Biochemist: The target is a bacterial DUF3024 domain-containing protein: MAFSEFEQKRYEKIVGSYIETRRPEPRIRDKLDISYRISGQSIEVFEVRPNWRDSSIIHEHPIAKATYVRTKNNWKIYWMRADLKWHGYEPDSTVKTLEQFIGVIDTDEFGCFWG

The starting binder is an antibody Fv: VH: DVQLQESGPSLVKPSQTLSLTCSVTGDTFRVRTWSWIRKFPGNRLEYMGFVSLFGTTRYNPSLKSRISITRDTSKNQYYLDLNSVTTEDTATYYCANGAFEYWGQGTLVTVSA VL: DIVLTQSPATLSVTPGNSVSLSCRASQSISDELHWYQQKSHESPRLLIKYTSESVSGIPSRFSGSGSGTDFTLSINSVETEDFGMYFCQQNYSFPRTFGGGTKLEIK

In silico complex, binder last:
């Protein structure tokens, strides 16, 4: 069920390249950064911020998730709402490629991912 | 939190281009999509379109390719150009973020000969 | 374009009473319906997002409900500061569209 080593390396290259273009300048990354993780058949994008009262506490704020569906060979797109649950992204609930997922979240046509 | 402020001329003649600037201050290091909305006399609101951080745009088809939204991220400024205006473009113009949580104060633009 | 029809156009209420404002979509928009308040000479203020999600800084007397095509904004025990215009807005399909508004005024 998890990605193969080849799949994981390929997806890391695609998403990692995108994240690097979105990351703030190095000098402010200890205040706000953007990262991703691969978990199971999902790729999650999130913000990283220190707690405003105690900077030793680091918060991850989920932004977007793509889950690969092997039986359909496509990706389901999710976003995080105020109830702290993943919800399907109804304008484009599925895409065929991970690059298309990147395009959807980069455009952010309704302000769901980046605000 | 961010603050938005529209600026530009309050009077534009028909057939000219309406040009407005949205200036963003405050918490500007977060990635955001920026939108323009206008409110006509009679309280009708119309979404005009957006620009993303990387320059992707999409415009309301009702504006029939008269609209251009551009940006200068180094200045945290976002621009609206509306070509070939008529008196029907008289409205209060707002800029807002993509989630419509932060709005500028609005600027009334009158199109009159 | 998705048309949002708000009713009534004007609603007169005595402070302390409760009211409900209606927004009807021309097609199902799931829960992608948001509510704004706009007072004279002010910018719109987001009250409720995604039908019923609260917004920080908004009094708890404001709540939302509905789904699909029929949505309601409820104001419990209206206060004098609540008078003004109310708009619904959808994020389901481009272009994003607004309702025509309901004016809430003192009876």

Where does it sit?

Structural biologist: Its heavy chain meets helix residues T21, R22, D106 and T107 and a loop running from D108 to G115. The light chain reaches E109, F110 and strand residues W79 and R81. H: and L: mark the antibody chains, each numbered sequentially; target residues have no prefix. All structures and outcomes here are computed predictions, untested by experiment.

Biochemist: The first trial is H:F54→Y + L:Y50→W. H:F54 rests against T21, R22 and D106, and L:Y50 against W79 and R81. What happens?

Structural biologist: The modelled interaction gets much weaker, with no reliable placement of the antibody. Both side chains grow, so crowding is plausible, but either could be responsible.

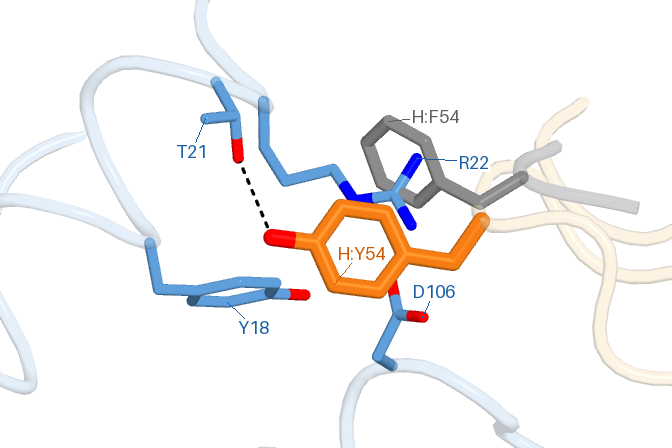
H:F54→Y near Y18, T21, R22 and D106, with the old side chain gray, the new one orange and target residues blue. Each close-up shows one of several predicted models, with close polar atoms joined by dashes; a bond that most other predictions lack is treated as absent in the text.

Biochemist: What about H:G98→T? The glycine makes a backbone hydrogen bond with G115.

Structural biologist: It is predicted to bind worse. Threonine contacts F110 and G111, but that bond disappears, as does the H:R30 salt bridge to E47. A branched side chain may fit poorly here.

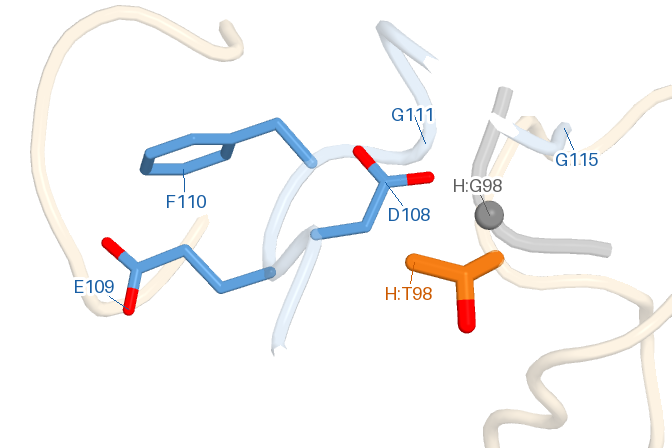
H:G98→T beside D108 to G111 and G115.

Biochemist: And H:R30→S + L:F94→Y? The arginine pairs with E47, near positive R49, while L:F94 leans on E109.

Structural biologist: Expect a weaker binder. Serine makes no lasting contact and tyrosine only grazes E109, so either loss could matter.

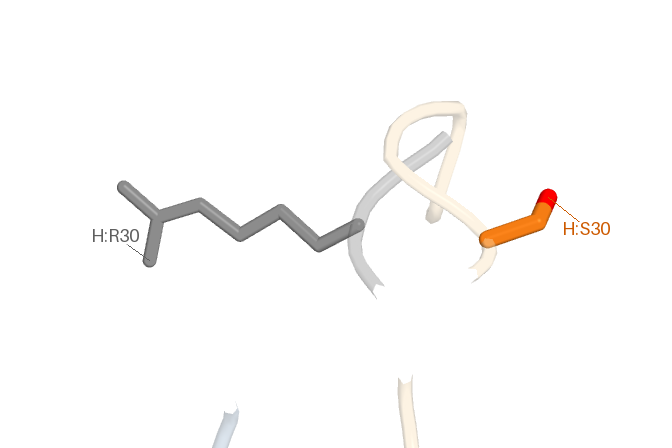
H:R30→S, with the old binder laid onto the new pose and no target residue close enough to draw.

Biochemist: H:T33 also bonds to G115, backbone to backbone. How does H:T33→K fare?

Structural biologist: It is predicted to be very damaging, and no convincing complex emerges. The long, charged lysine probably cannot fit so close to the target's backbone.

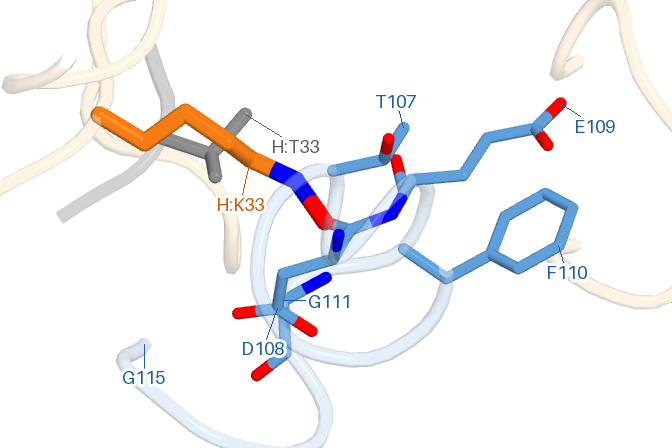
H:T33→K beside T107 to G111 and G115.

Biochemist: Then H:T33→N + L:R96→M? Alongside that threonine contact, L:R96 lies against F110 and hydrogen-bonds to its backbone.

Structural biologist: Predicted binding is far worse, again without a dependable pose. Methionine cannot donate arginine's hydrogen bond, though replacing the threonine might be enough alone.

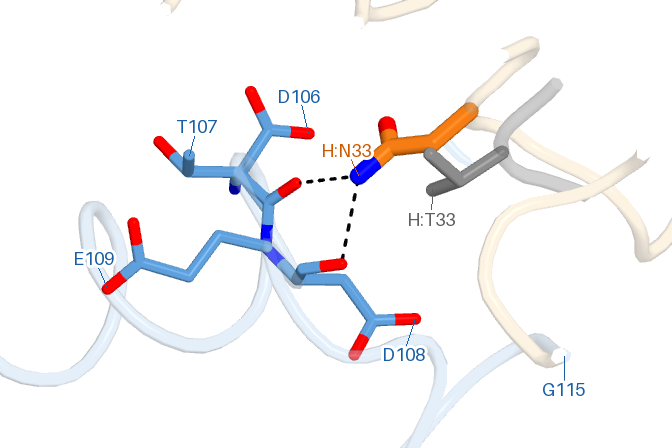
H:T33→N near D106 to E109 and G115.

Biochemist: Next is H:V31→L + H:R32→K. The valine touches R22 and W114; the arginine just brushes W114 and G115.

Structural biologist: The modelled interaction gets stronger, and this becomes the parent sequence. Leucine meets G115 and lysine meets R22, while H:R30 gains a backbone hydrogen bond to R22 and leaves R49. Less charge repulsion may help, but the two changes cannot be separated.

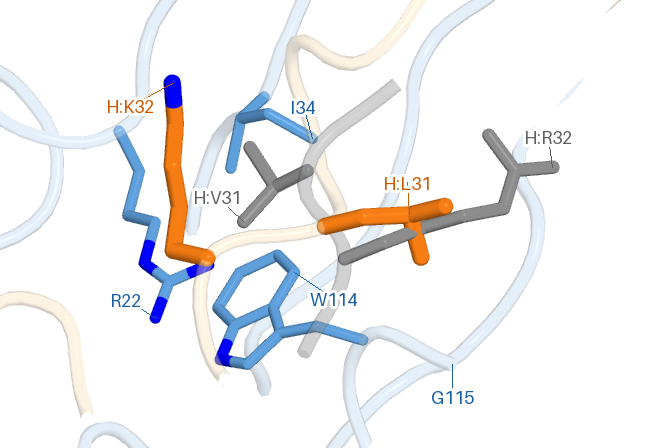
H:V31→L + H:R32→K among R22, I34, W114 and G115.

Biochemist: What of H:S52→W + L:R96→K? In this parent, the serine touches T107, and the arginine contacts F110 and bonds to the E109 backbone.

Structural biologist: This is expected to be a much weaker binder, with no trustworthy pose. Tryptophan may be too bulky, or lysine may miss arginine's bonding geometry.

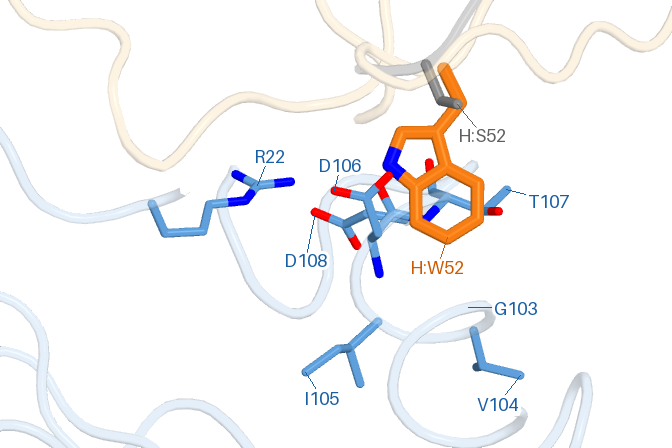
H:S52→W, laid onto the earlier design's pose, near R22 and G103 to D108.

Biochemist: How about H:F54→L + L:F94→S? H:F54 now touches Y18 and D106, with a backbone bond to D106; L:F94 rests on E109.

Structural biologist: The pair is predicted to be advantageous and carries forward. Leucine keeps those contacts, and serine hydrogen-bonds to E109, plausibly suiting a carboxylate better than a ring does. The antibody also shifts: H:D27 pairs with R27, and H:R30 trades E47 for the R23 backbone. Neither change earns sole credit.

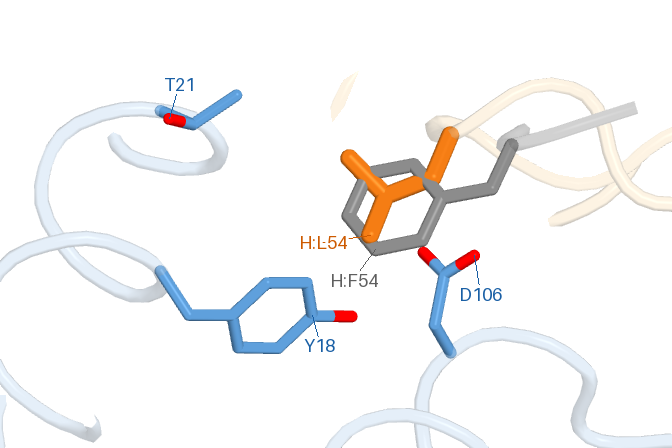
H:F54→L beside Y18, T21 and D106.

Biochemist: And H:F50→L, where the ring lies against T107 and E109?

Structural biologist: It is predicted to bind better and joins the parent sequence. Leucine retains only E109, but H:T33 gains hydrogen bonds to the D106 and T107 backbone, and H:A99 reaches G111. The smaller side chain probably lets its neighbors settle closer.

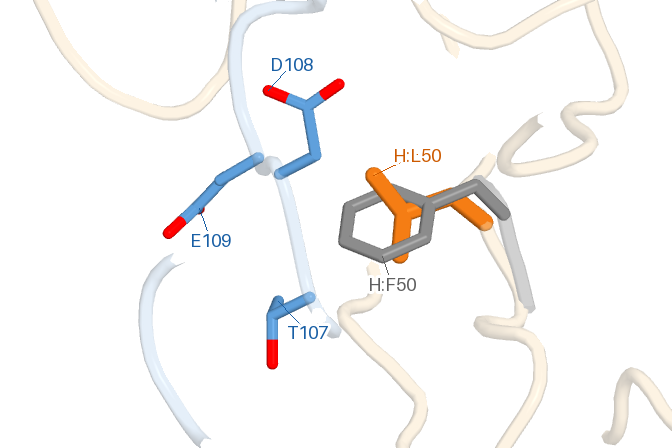
H:F50→L beside T107, D108 and E109.

Biochemist: L:Y50 covers W79 and R81. What does L:Y50→Q do?

Structural biologist: It is predicted to be tolerated, without a gain, so the parent stays. Glutamine keeps R81 and loses W79, while H:N97 and H:G98 pick up G115. The ring seems dispensable.

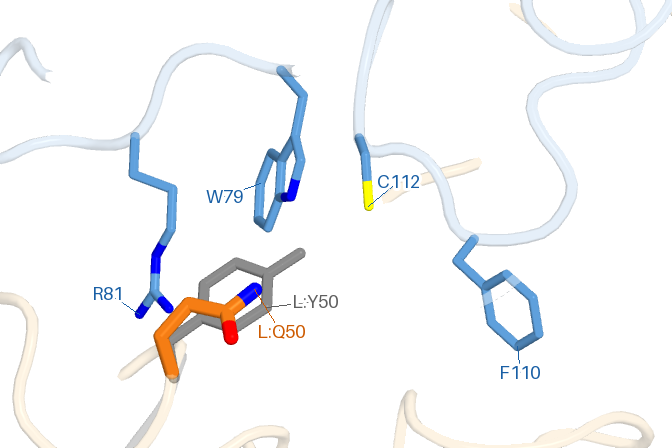
L:Y50→Q near W79, R81, F110 and C112.

Biochemist: Consider H:R58→K + H:G98→A. The arginine touches T107 and forms a salt bridge with E109; the glycine now skims F110, G111 and G115.

Structural biologist: Predicted binding is about the same, and neither is kept. Lysine touches both residues without the salt bridge, and alanine makes only glancing contacts. There is apparently room for a methyl group.

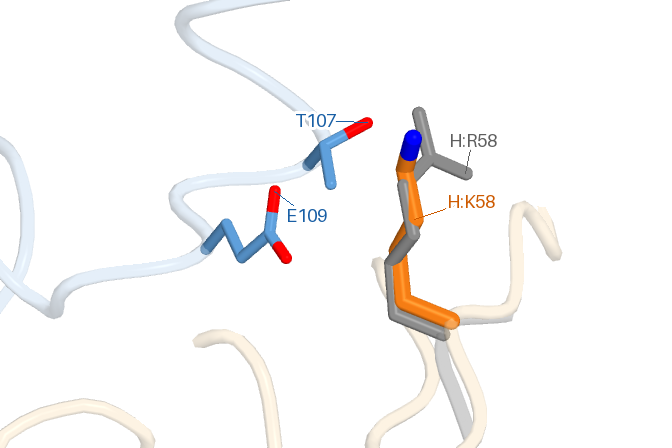
H:R58→K beside T107 and E109.

Biochemist: What about H:S52→T + L:R96→P? The serine now hydrogen-bonds to D106, and the arginine still holds E109 and F110.

Structural biologist: The modelled interaction weakens sharply. Threonine keeps the D106 bond, but proline loses hold of the target, and H:T33 loses its bonds to D106 and T107. I suspect the proline, though the extra methyl could contribute.

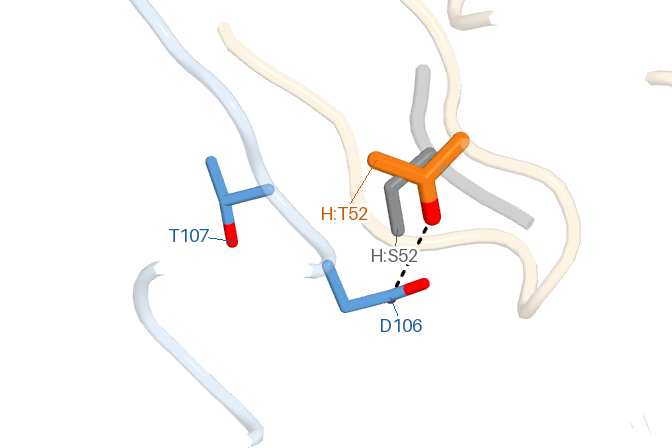
H:S52→T beside D106 and T107.

Biochemist: And H:G98→R + H:A99→L? The glycine scarcely meets the target's loop, while the alanine sits on G111 and G115.

Structural biologist: They are predicted to bind far worse. Arginine forms a salt bridge with D108 but approaches positive R22, and leucine contacts F110 and G111. The pose moves, and H:R30 loses its bonds to T21 and R22. Added bulk likely displaces the antibody.

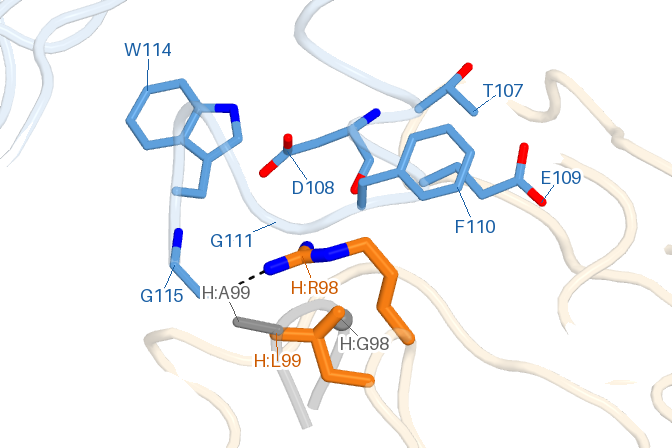
H:G98→R + H:A99→L near T107 to G111, W114 and G115.

Biochemist: What does H:R58→K do alone, given arginine's contact with T107 and charge pairing with E109?

Structural biologist: The modelled interaction is essentially unchanged, and the parent stands. Lysine again touches both without a salt bridge, suggesting that the bridge adds little.

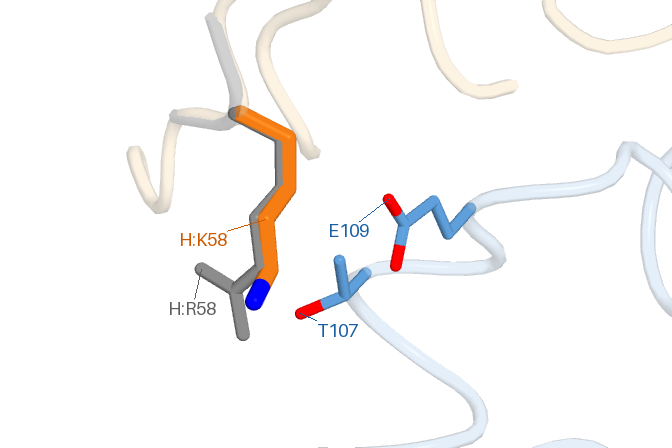
H:R58→K alone, beside T107 and E109.

Biochemist: Next, H:L31→D + L:N91→F. The leucine now nestles against target residues L32 and I34; the asparagine touches F110 and bonds to its backbone.

Structural biologist: The combination is predicted to be severely damaging. Aspartate loses the hydrophobic contacts, and phenylalanine touches F110 and C112 without the hydrogen bond. Either mismatch could explain it.

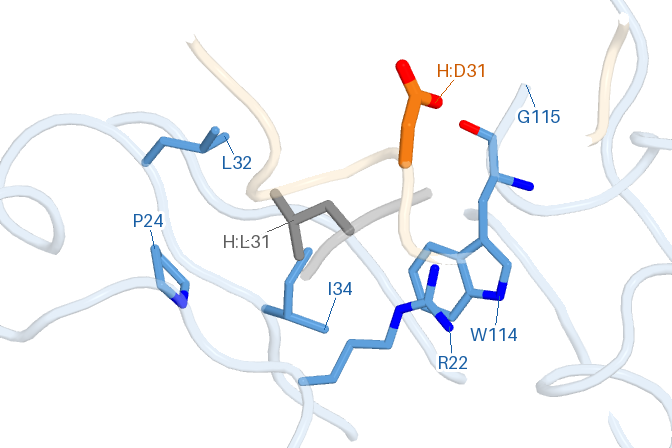
H:L31→D near target residues R22, P24, L32, I34, W114 and G115.

Biochemist: How does H:S52→Q fare, replacing the serine bonded to D106?

Structural biologist: Expect a far weaker binder. Glutamine bonds to R22 and the D106 backbone, yet H:R30 loses its hydrogen bonds along T21 to R23. The longer side chain probably pries that region away.

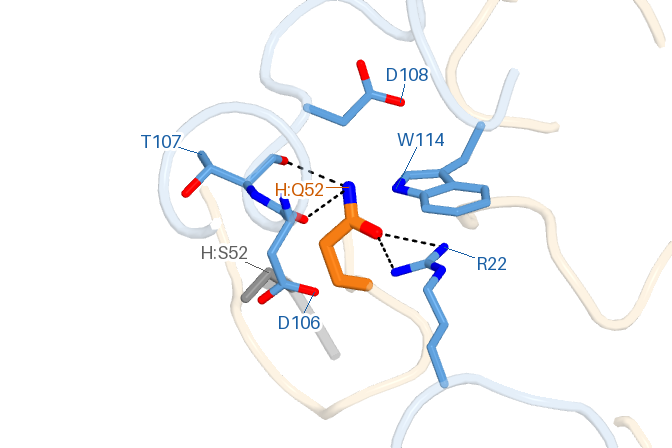
H:S52→Q near R22, D106 to D108 and W114.

Biochemist: L:S93 only grazes F110. What about L:S93→I?

Structural biologist: It is predicted to be neutral and is not adopted. Isoleucine hardly reaches F110 either, so the position looks peripheral.

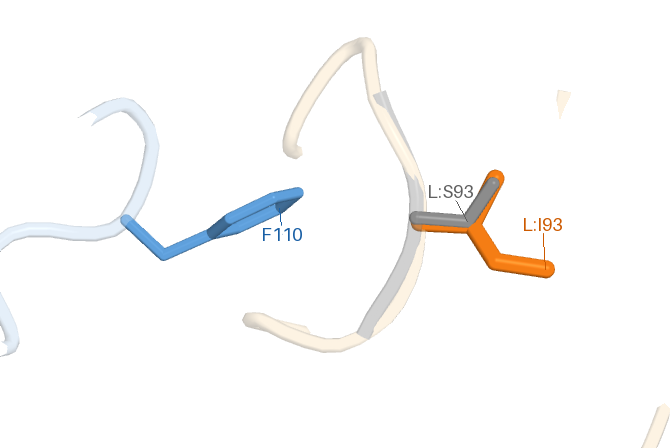
L:S93→I near F110.

Biochemist: And H:L53→D, where leucine lies along T21 and R22?

Structural biologist: The modelled interaction gets weaker. Aspartate only brushes R22, forming no salt bridge, and H:R30 loses its bonds to T21 and R23. Nonpolar packing seems more useful here than an opposite charge.

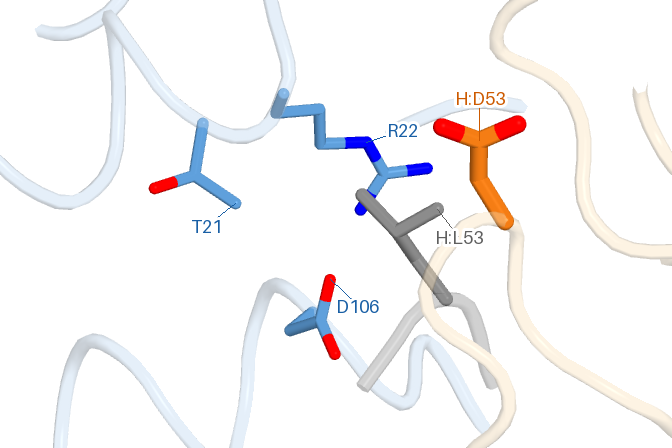
H:L53→D near T21, R22 and D106.

Biochemist: Which design comes out best?

Structural biologist: The one carrying H:V31→L + H:R32→K + H:F50→L + H:F54→L + L:F94→S. It is predicted to bind far better than the start, with a confidently modelled interface.

Its sequence is: VH: DVQLQESGPSLVKPSQTLSLTCSVTGDTFRLKTWSWIRKFPGNRLEYMGLVSLLGTTRYNPSLKSRISITRDTSKNQYYLDLNSVTTEDTATYYCANGAFEYWGQGTLVTVSA VL: DIVLTQSPATLSVTPGNSVSLSCRASQSISDELHWYQQKSHESPRLLIKYTSESVSGIPSRFSGSGSGTDFTLSINSVETEDFGMYFCQQNYSSPRTFGGGTKLEIK

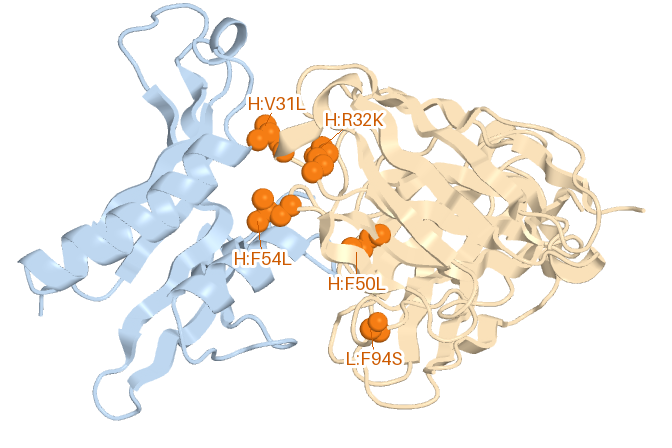
The whole final complex, with the target pale blue, the binder pale orange and side chains that differ from the start as orange spheres.

Biochemist: So what does this target want?

Structural biologist: The predictions favor a close fit along D106 to F110: a small hydrogen-bonding serine at H:52, threonine at H:33, leucine rather than phenylalanine at H:50, and glycine or alanine at H:98. On the other flank, they favor H:R30 bonding along T21 to R23 and leucine at H:53.

Evidence from paired changes is less certain, but supports leucine at H:31 against target L32 and I34, leucine at H:54 against Y18, and polar L:N91, L:S94 and L:R96 facing E109 and F110. L:50, L:93 and H:58 allow some variation.

Avoid long side chains at H:33 and H:52, bulk at H:98, and aspartate in place of the packing leucines. In these models, a new contact is a poor trade when it disturbs the hydrogen bonds to the target's backbone.